# Nanobody mutations at a helical site on a bacterial HPt domain

The site on this bacterial HPt domain-containing protein mixes acidic side chains with aliphatic and aromatic ones. A binder has to cover the nonpolar surface while leaving the nearby carboxylates either in water or paired with polar partners. All structures and binding effects described here are computed, and none is measured.

Target sequence: MTDTPIHSTLAHDPEFRDLVSAFVEELSARTGRIVNSIGRGDLDAAADLLHQLKGAAGIYGFNPIYQAAAEVEKLARDGSSEISERAKDLASLCKRATSTPE

Starting nanobody: QVQLVESGGGLVQAGGSLRLSCVVSGSLFRKAFMGWYRQAPGKQRELVAAIGRRGGGLYVDSVKGRFTISKDNAKKTVYLQMNSLKPEDTADYFCNLTVIGRGVFRVWGQGTQVTVSS

Here is the predicted structure of the unmutated complex.
Amino acid sequence: MTDTPIHSTLAHDPEFRDLVSAFVEELSARTGRIVNSIGRGDLDAAADLLHQLKGAAGIYGFNPIYQAAAEVEKLARDGSSEISERAKDLASLCKRATSTPE
Amino acid sequence: QVQLVESGGGLVQAGGSLRLSCVVSGSLFRKAFMGWYRQAPGKQRELVAAIGRRGGGLYVDSVKGRFTISKDNAKKTVYLQMNSLKPEDTADYFCNLTVIGRGVFRVWGQGTQVTVSS
Repeated sequence: MTDTPIHSTLAHDPEFRDLVSAFVEELSARTGRIVNSIGRGDLDAAADLLHQLKGAAGIYGFNPIYQAAAEVEKLARDGSSEISERAKDLASLCKRATSTPE
Repeated sequence: QVQLVESGGGLVQAGGSLRLSCVVSGSLFRKAFMGWYRQAPGKQRELVAAIGRRGGGLYVDSVKGRFTISKDNAKKTVYLQMNSLKPEDTADYFCNLTVIGRGVFRVWGQGTQVTVSS
């Protein structure tokens, strides 16, 4: 369950494979910036980055990441004390993403 | 050099339609993934739609069924047909060119304003 790869709904489409791969390669940098923003208390910056991640994940066919980013975005905008833990969960989820087909 | 010039924005009533155009100068058009982003006042620039090299369109959920991305390779132009416009679609709309090779190369246009009145 926690080790299961997350595949894009677009991974089988050769037209989009490179784009999906580029998104997956960027994920660790995106989540790193999100976690760093939270660590310095800049929840506006975190919400901004989470909104961008949500949109990209939805477009590139990663619904689990879309949903998780939407949840953490809401926590950032609400100033929730849970944001640090939930952002770490999001980062762990993103590490499971792969551009390969099932 | 690559430049992107957007046009077609304007003021429209809710329920109306607009067609945005993005003309690409330079030789990278056929190799690029093209996209439309938007930025509402006080908000973040967000991806709206993307189009693949062979013309397949991808859309965020909030615009599916209302917006259509397309391109004309001969004119080096990408379009965004926006139907059933809502006030929440009000934003500056930006064209983006992305080329993937050894790294990722991105170019932005300067934007075109869309205002949807209720």

Numbering is sequential along each chain and follows no antibody scheme. In the starting model, the binder's three loops (CDR1 to CDR3) meet the target mainly between E15 and E26, while its framework reaches target D48, H51, I59 and Y60. Each mutant is made from, and compared with, the best design so far.

Mutant 1. G52H+G56V replaces two CDR2 glycines. Binder G52 grazes target E15 and F16, and binder G56 forms a backbone hydrogen bond to E15. Predicted affinity is lower, and the starting design stays. The mutant has no reliable pose, although larger side chains could plausibly crowd the loop.

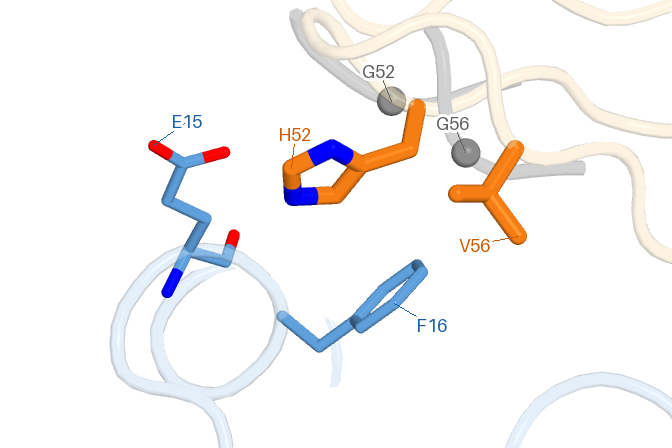
G52H+G56V beside target E15 and F16, with old side chains in gray, new ones in orange and target residues in blue. Here and below, any dashes link polar atoms that lie close in one sampled model; the description keeps to bonds found in a majority of the models.

Mutant 2. G55R+L58M also alters CDR2, where G55 makes a backbone hydrogen bond to target E15 and L58 rests against target L10, F16, I59 and Y60. The pair gives much lower predicted affinity and is dropped. The model cannot place this binder with confidence. Arginine may disturb the turn, or flexible methionine may fit the hydrophobic patch less well than leucine.

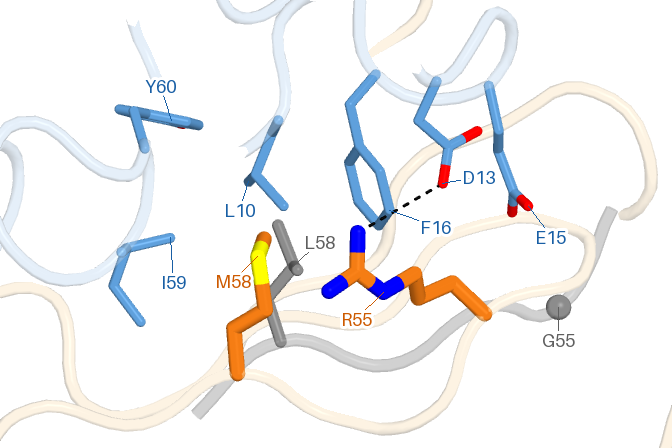
G55R+L58M with target L10, E15, F16, I59 and Y60.

Mutant 3. F33M+R102E changes a CDR1 phenylalanine lying against target D18 and L19, and a CDR3 arginine with no lasting contact. Predicted affinity is higher, and both mutations carry forward. M33 keeps the same partners, while binder A50, I100 and V104 gain contacts with target L19, S21 and E25, respectively. Binder I100 leaves target L19, and binder E46 loses its hydrogen bond to target H51. Methionine may let the surfaces settle differently, but its effect cannot be separated from the charge reversal.

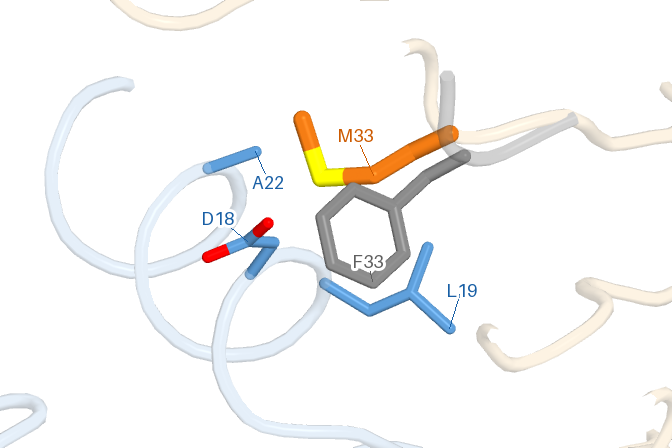
F33M near target D18, L19 and A22, with the old binder laid onto the new pose.

Mutant 4. A50P+R54N acts on CDR2, where A50 touches target L19 and Y60, and R54 meets target E15 through packing and a backbone hydrogen bond. With higher predicted affinity, this becomes the best design so far. P50 adds contact with target I59, and N54 adds a hydrogen bond to E15 while keeping the earlier interactions. Binder L58 loses target Y60. The proline ring may fill nonpolar space, and the short amide may suit the carboxylate, so either could contribute.

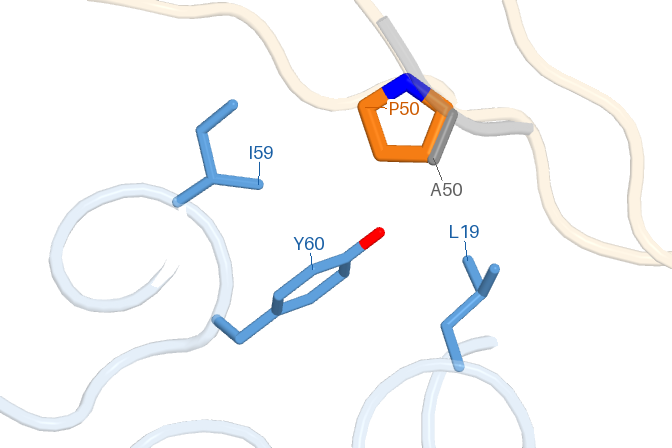
A50P with target L19, I59 and Y60.

Mutant 5. N54D+G55S replaces two CDR2 residues that both hydrogen-bond to target E15. Predicted affinity is much lower, and neither mutation is kept. No dependable pose emerges. Aspartate would bring a negative charge close to E15 and remove the amide donor, while serine may restrict a turn that glycine accommodates easily.

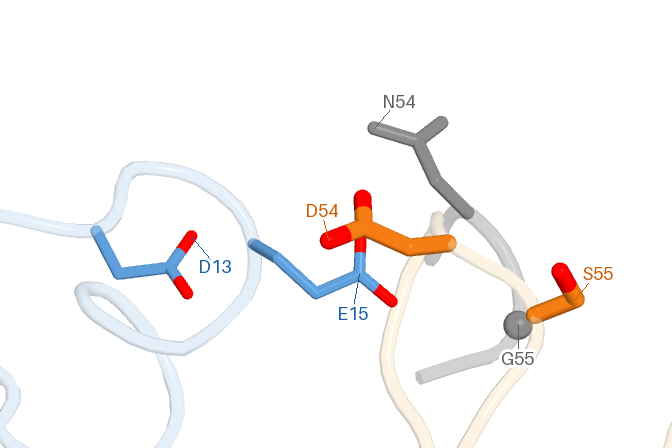
N54D+G55S laid onto the earlier design's pose, near target D13 and E15.

Mutant 6. N54S+L58A shortens the asparagine bonded to target E15 and the leucine touching target F16 and I59. The result is much lower predicted affinity, so the mutant is set aside. S54 only brushes E15, A58 retains F16 alone, and binder G55 loses its backbone bond to E15. The loop probably suffers from losing polar and hydrophobic contacts together.

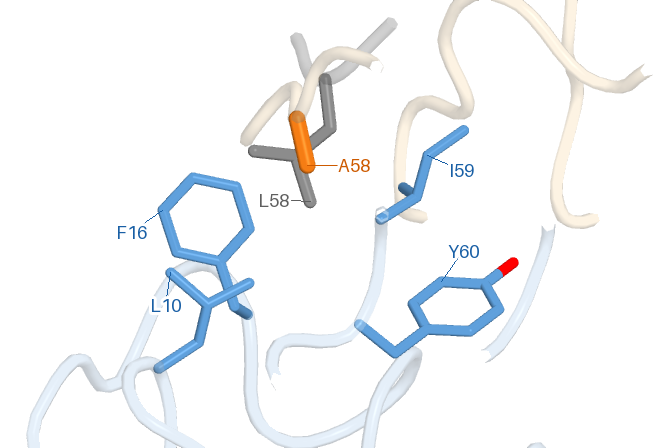
L58A with target L10, F16, I59 and Y60.

Mutant 7. P50M+N54R exchanges the proline against target L19, I59 and Y60 and restores arginine at the contact with target E15. Predicted affinity is much lower, and the pair is discarded. The binding geometry is uncertain. Because earlier designs accommodate R54, crowding by the long methionine is the likelier cause, though it is not tested alone.

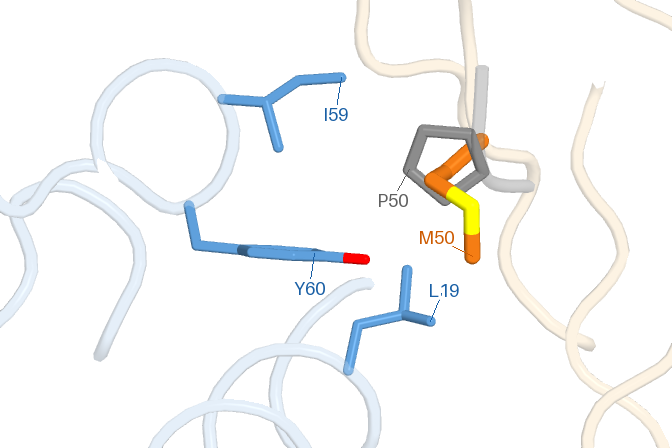
P50M beside target L19, I59 and Y60.

Mutant 8. R30S+R106H replaces a CDR1 arginine without a stable contact and a CDR3 arginine salt-bridged to target E26. Predicted affinity is essentially unchanged, and the best design so far stands. S30 remains unengaged, while H106 lies against E26 and hydrogen-bonds to it. Binder M33 gains target A22, and binder N54 loses its packing against target E15. The histidine contacts may make up for the lost salt bridge.

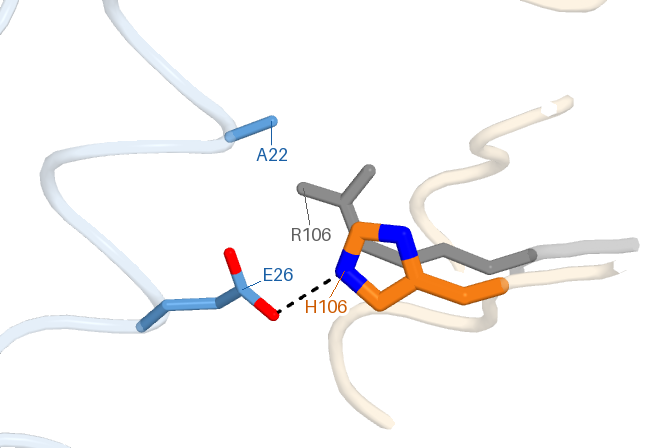
R106H with target A22 and E26.

Mutant 9. P50A+G103R removes the proline contacting target L19, I59 and Y60 and enlarges a CDR3 glycine that skims target E25. This mutant has much lower predicted affinity and is not retained. It yields no trustworthy pose. Alanine is tolerated at position 50 in earlier designs, which suggests that arginine adds a cost, perhaps by reshaping CDR3, despite its complementary charge.

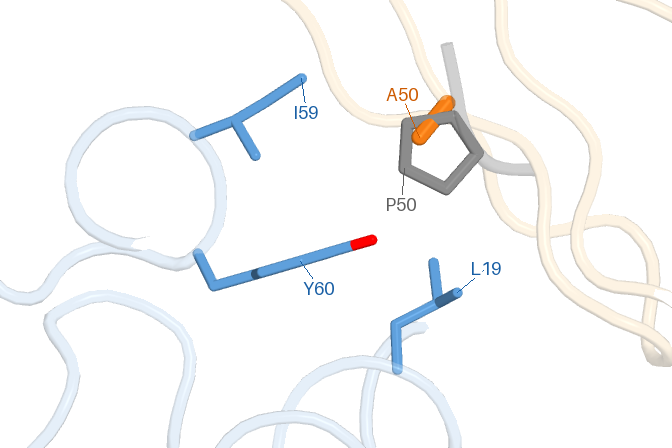
P50A near target L19, I59 and Y60.

Mutant 10. T98I+R106K changes CDR3, where T98 lightly touches target A22 and R106 pairs with target E26. Predicted affinity stays about level, and the mutations are not adopted. K106 preserves the salt bridge, and I98 finds no consistent partner. Binder E46 regains its bond to target H51, while binder I100 loses target S21. Lysine appears able to supply the charge that arginine provides.

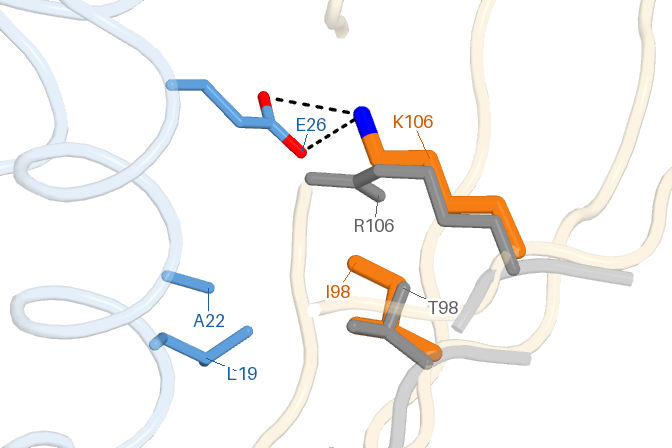
T98I+R106K with target L19, A22 and E26.

Mutant 11. G56Y+Y59Q replaces a CDR2 glycine with a backbone bond to target E15 and a CDR2 tyrosine in marginal contact with target I59. Predicted affinity is much lower, and the pair is dropped. The complex is too uncertain to assign contacts. As in mutant 1, a bulky residue at position 56 may disrupt the turn around E15, although both mutants carry a second change.

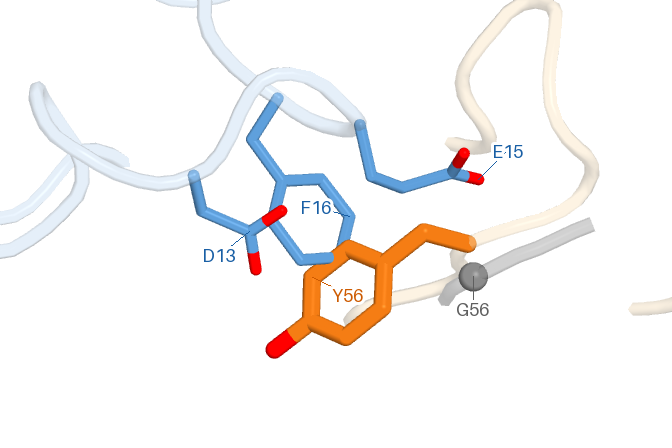
G56Y laid onto the earlier design's pose, beside target D13, E15 and F16.

Mutant 12. G55T+I100V alters another glycine bonded to target E15 and trims the CDR3 isoleucine covering target D18, S21 and A22. Much lower predicted affinity leaves the best design so far in place. No pose is well supported. Arginine, serine and threonine at binder position 55 all accompany large losses, which suggests a need for glycine's backbone freedom. The smaller valine could also contribute.

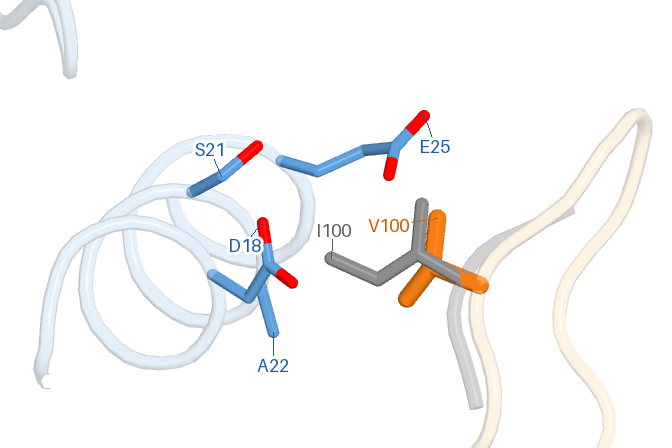
I100V laid onto the earlier design's pose, with target D18, S21, A22 and E25.

Mutant 13. G57S+L58I changes a CDR2 glycine at the edge of target F16 and the leucine against target F16 and I59. Predicted affinity is lower, and neither mutation carries forward. S57 still only grazes F16, while I58 adds target L19 and Y60. Binder M33 gains target A22, and binder Q44 and R53 gain hydrogen bonds to target D48 and D18, respectively. However, binder N54 loses all its interactions with target E15, which may outweigh these additions.

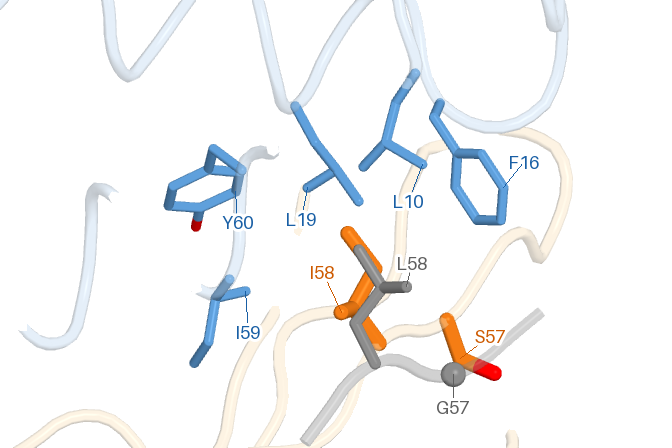
G57S+L58I with target L10, F16, L19, I59 and Y60.

Mutant 14. M33Y+V104I enlarges the CDR1 methionine on target D18 and L19 and the CDR3 valine on target A22, E25 and E26. Predicted affinity is much higher, making this the best design so far. Both residues keep their partners, and Y33 adds a hydrogen bond to D18. Binder E46 bonds to target H51, and binder L58 and V60 gain target Y60 and G55, respectively. Binder P50 loses target L19, binder I100 loses target S21, and binder N54 gives up one hydrogen bond to target E15. Tyrosine plausibly suits a spot where a carboxylate adjoins a leucine, and isoleucine may cover the helix more fully, but their shares are unresolved.

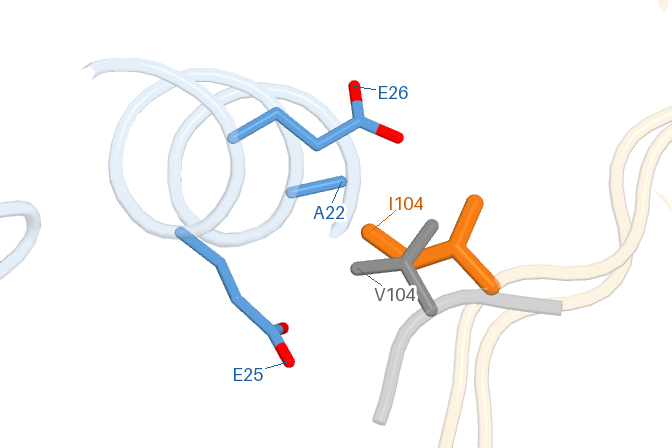
V104I beside target A22, E25 and E26.

Mutant 15. L58D+E102D replaces the leucine among target L10, F16, I59 and Y60 and shortens a CDR3 glutamate with no persistent contact. Predicted affinity is much lower, and the mutant is discarded. Its placement on the target is unreliable. The likely cost is burying a carboxylate among hydrophobic side chains, since the other mutation is conservative.

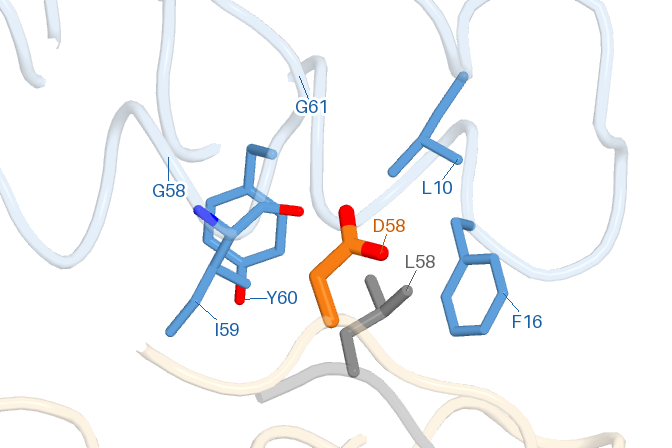
L58D with target L10, F16, I59 and Y60.

Mutant 16. Y33W+G52Y changes the tyrosine that bonds to target D18 and touches target L19, along with the glycine just reaching target E15 and F16. The combination has much lower predicted affinity and is not kept. The model gives no clear pose. Tryptophan lacks the tyrosine hydroxyl, and a ring at binder position 52 may lack room, as in mutant 1.

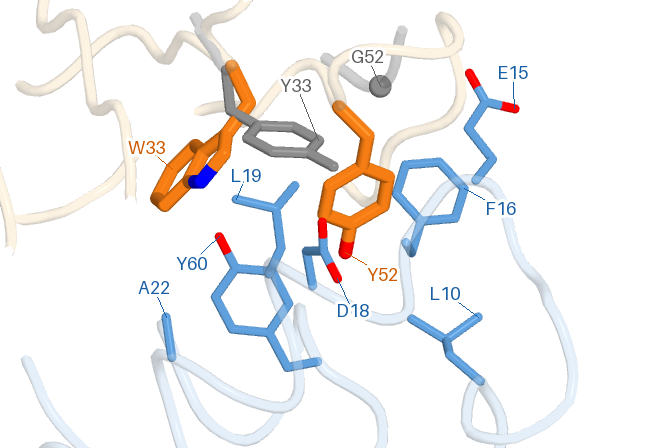
Y33W+G52Y near target E15, F16, D18 and L19.

Mutant 17. N54R+R106H replaces the asparagine against target E15 and the arginine paired with target E26. Predicted affinity is lower, so the pair is set aside. R54 keeps the packing and backbone bond, H106 exchanges the salt bridge for a hydrogen bond, and binder V60 loses target G55. The neutral result with R106H in mutant 8 points toward N54R, but the backgrounds differ and the contacts at position 54 do not explain the loss.

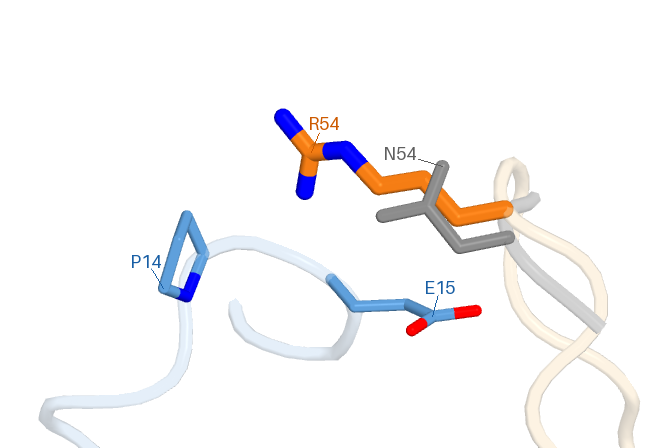
N54R beside target P14 and E15.

The best design overall is mutant 14, which differs from the start by F33Y+A50P+R54N+R102E+V104I. Its predicted affinity is much higher than that of the starting nanobody, and its interface is modelled with confidence.

Final sequence: QVQLVESGGGLVQAGGSLRLSCVVSGSLFRKAYMGWYRQAPGKQRELVAPIGRNGGGLYVDSVKGRFTISKDNAKKTVYLQMNSLKPEDTADYFCNLTVIGEGIFRVWGQGTQVTVSS

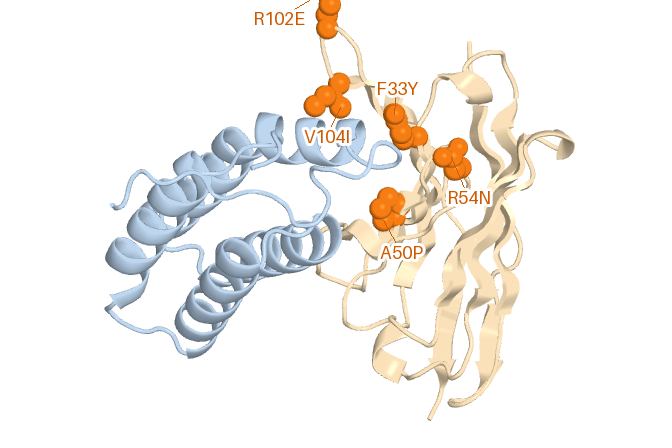
The final complex, with the target in pale blue, the binder in pale orange and side chains that differ from the start as orange spheres.

The predictions favor a CDR2 that holds target E15 through backbone hydrogen bonds from binder N54, G55 and G56. Next to this turn, binder L47, P50 and L58 cover target I59 and Y60, with L58 also reaching target L10 and F16. Moderately sized nonpolar side chains appear to suit this patch. The framework extends the modelled interface, pairing binder K43 with target D48, binder E46 with target H51 and binder D61 with target Y66, although no mutant tests these positions.

Along the target helix from D18 to E26, the predictions favor a tyrosine at binder position 33, which offers both a ring and a hydrogen-bond donor, and isoleucines at 100 and 104. Binder position 106 suits a cation or a hydrogen-bond donor facing target E26.

Because every mutant carries two mutations, preferences at single positions remain inferences. With that limit, the predictions argue against replacing binder glycines 52, 55 and 56, placing a long side chain at 50 or an acid at 54, and making 58 small or charged. They also give no support to adding arginine simply because the site is acidic, or to gaining hydrophobic contacts at the expense of the bonds to target E15.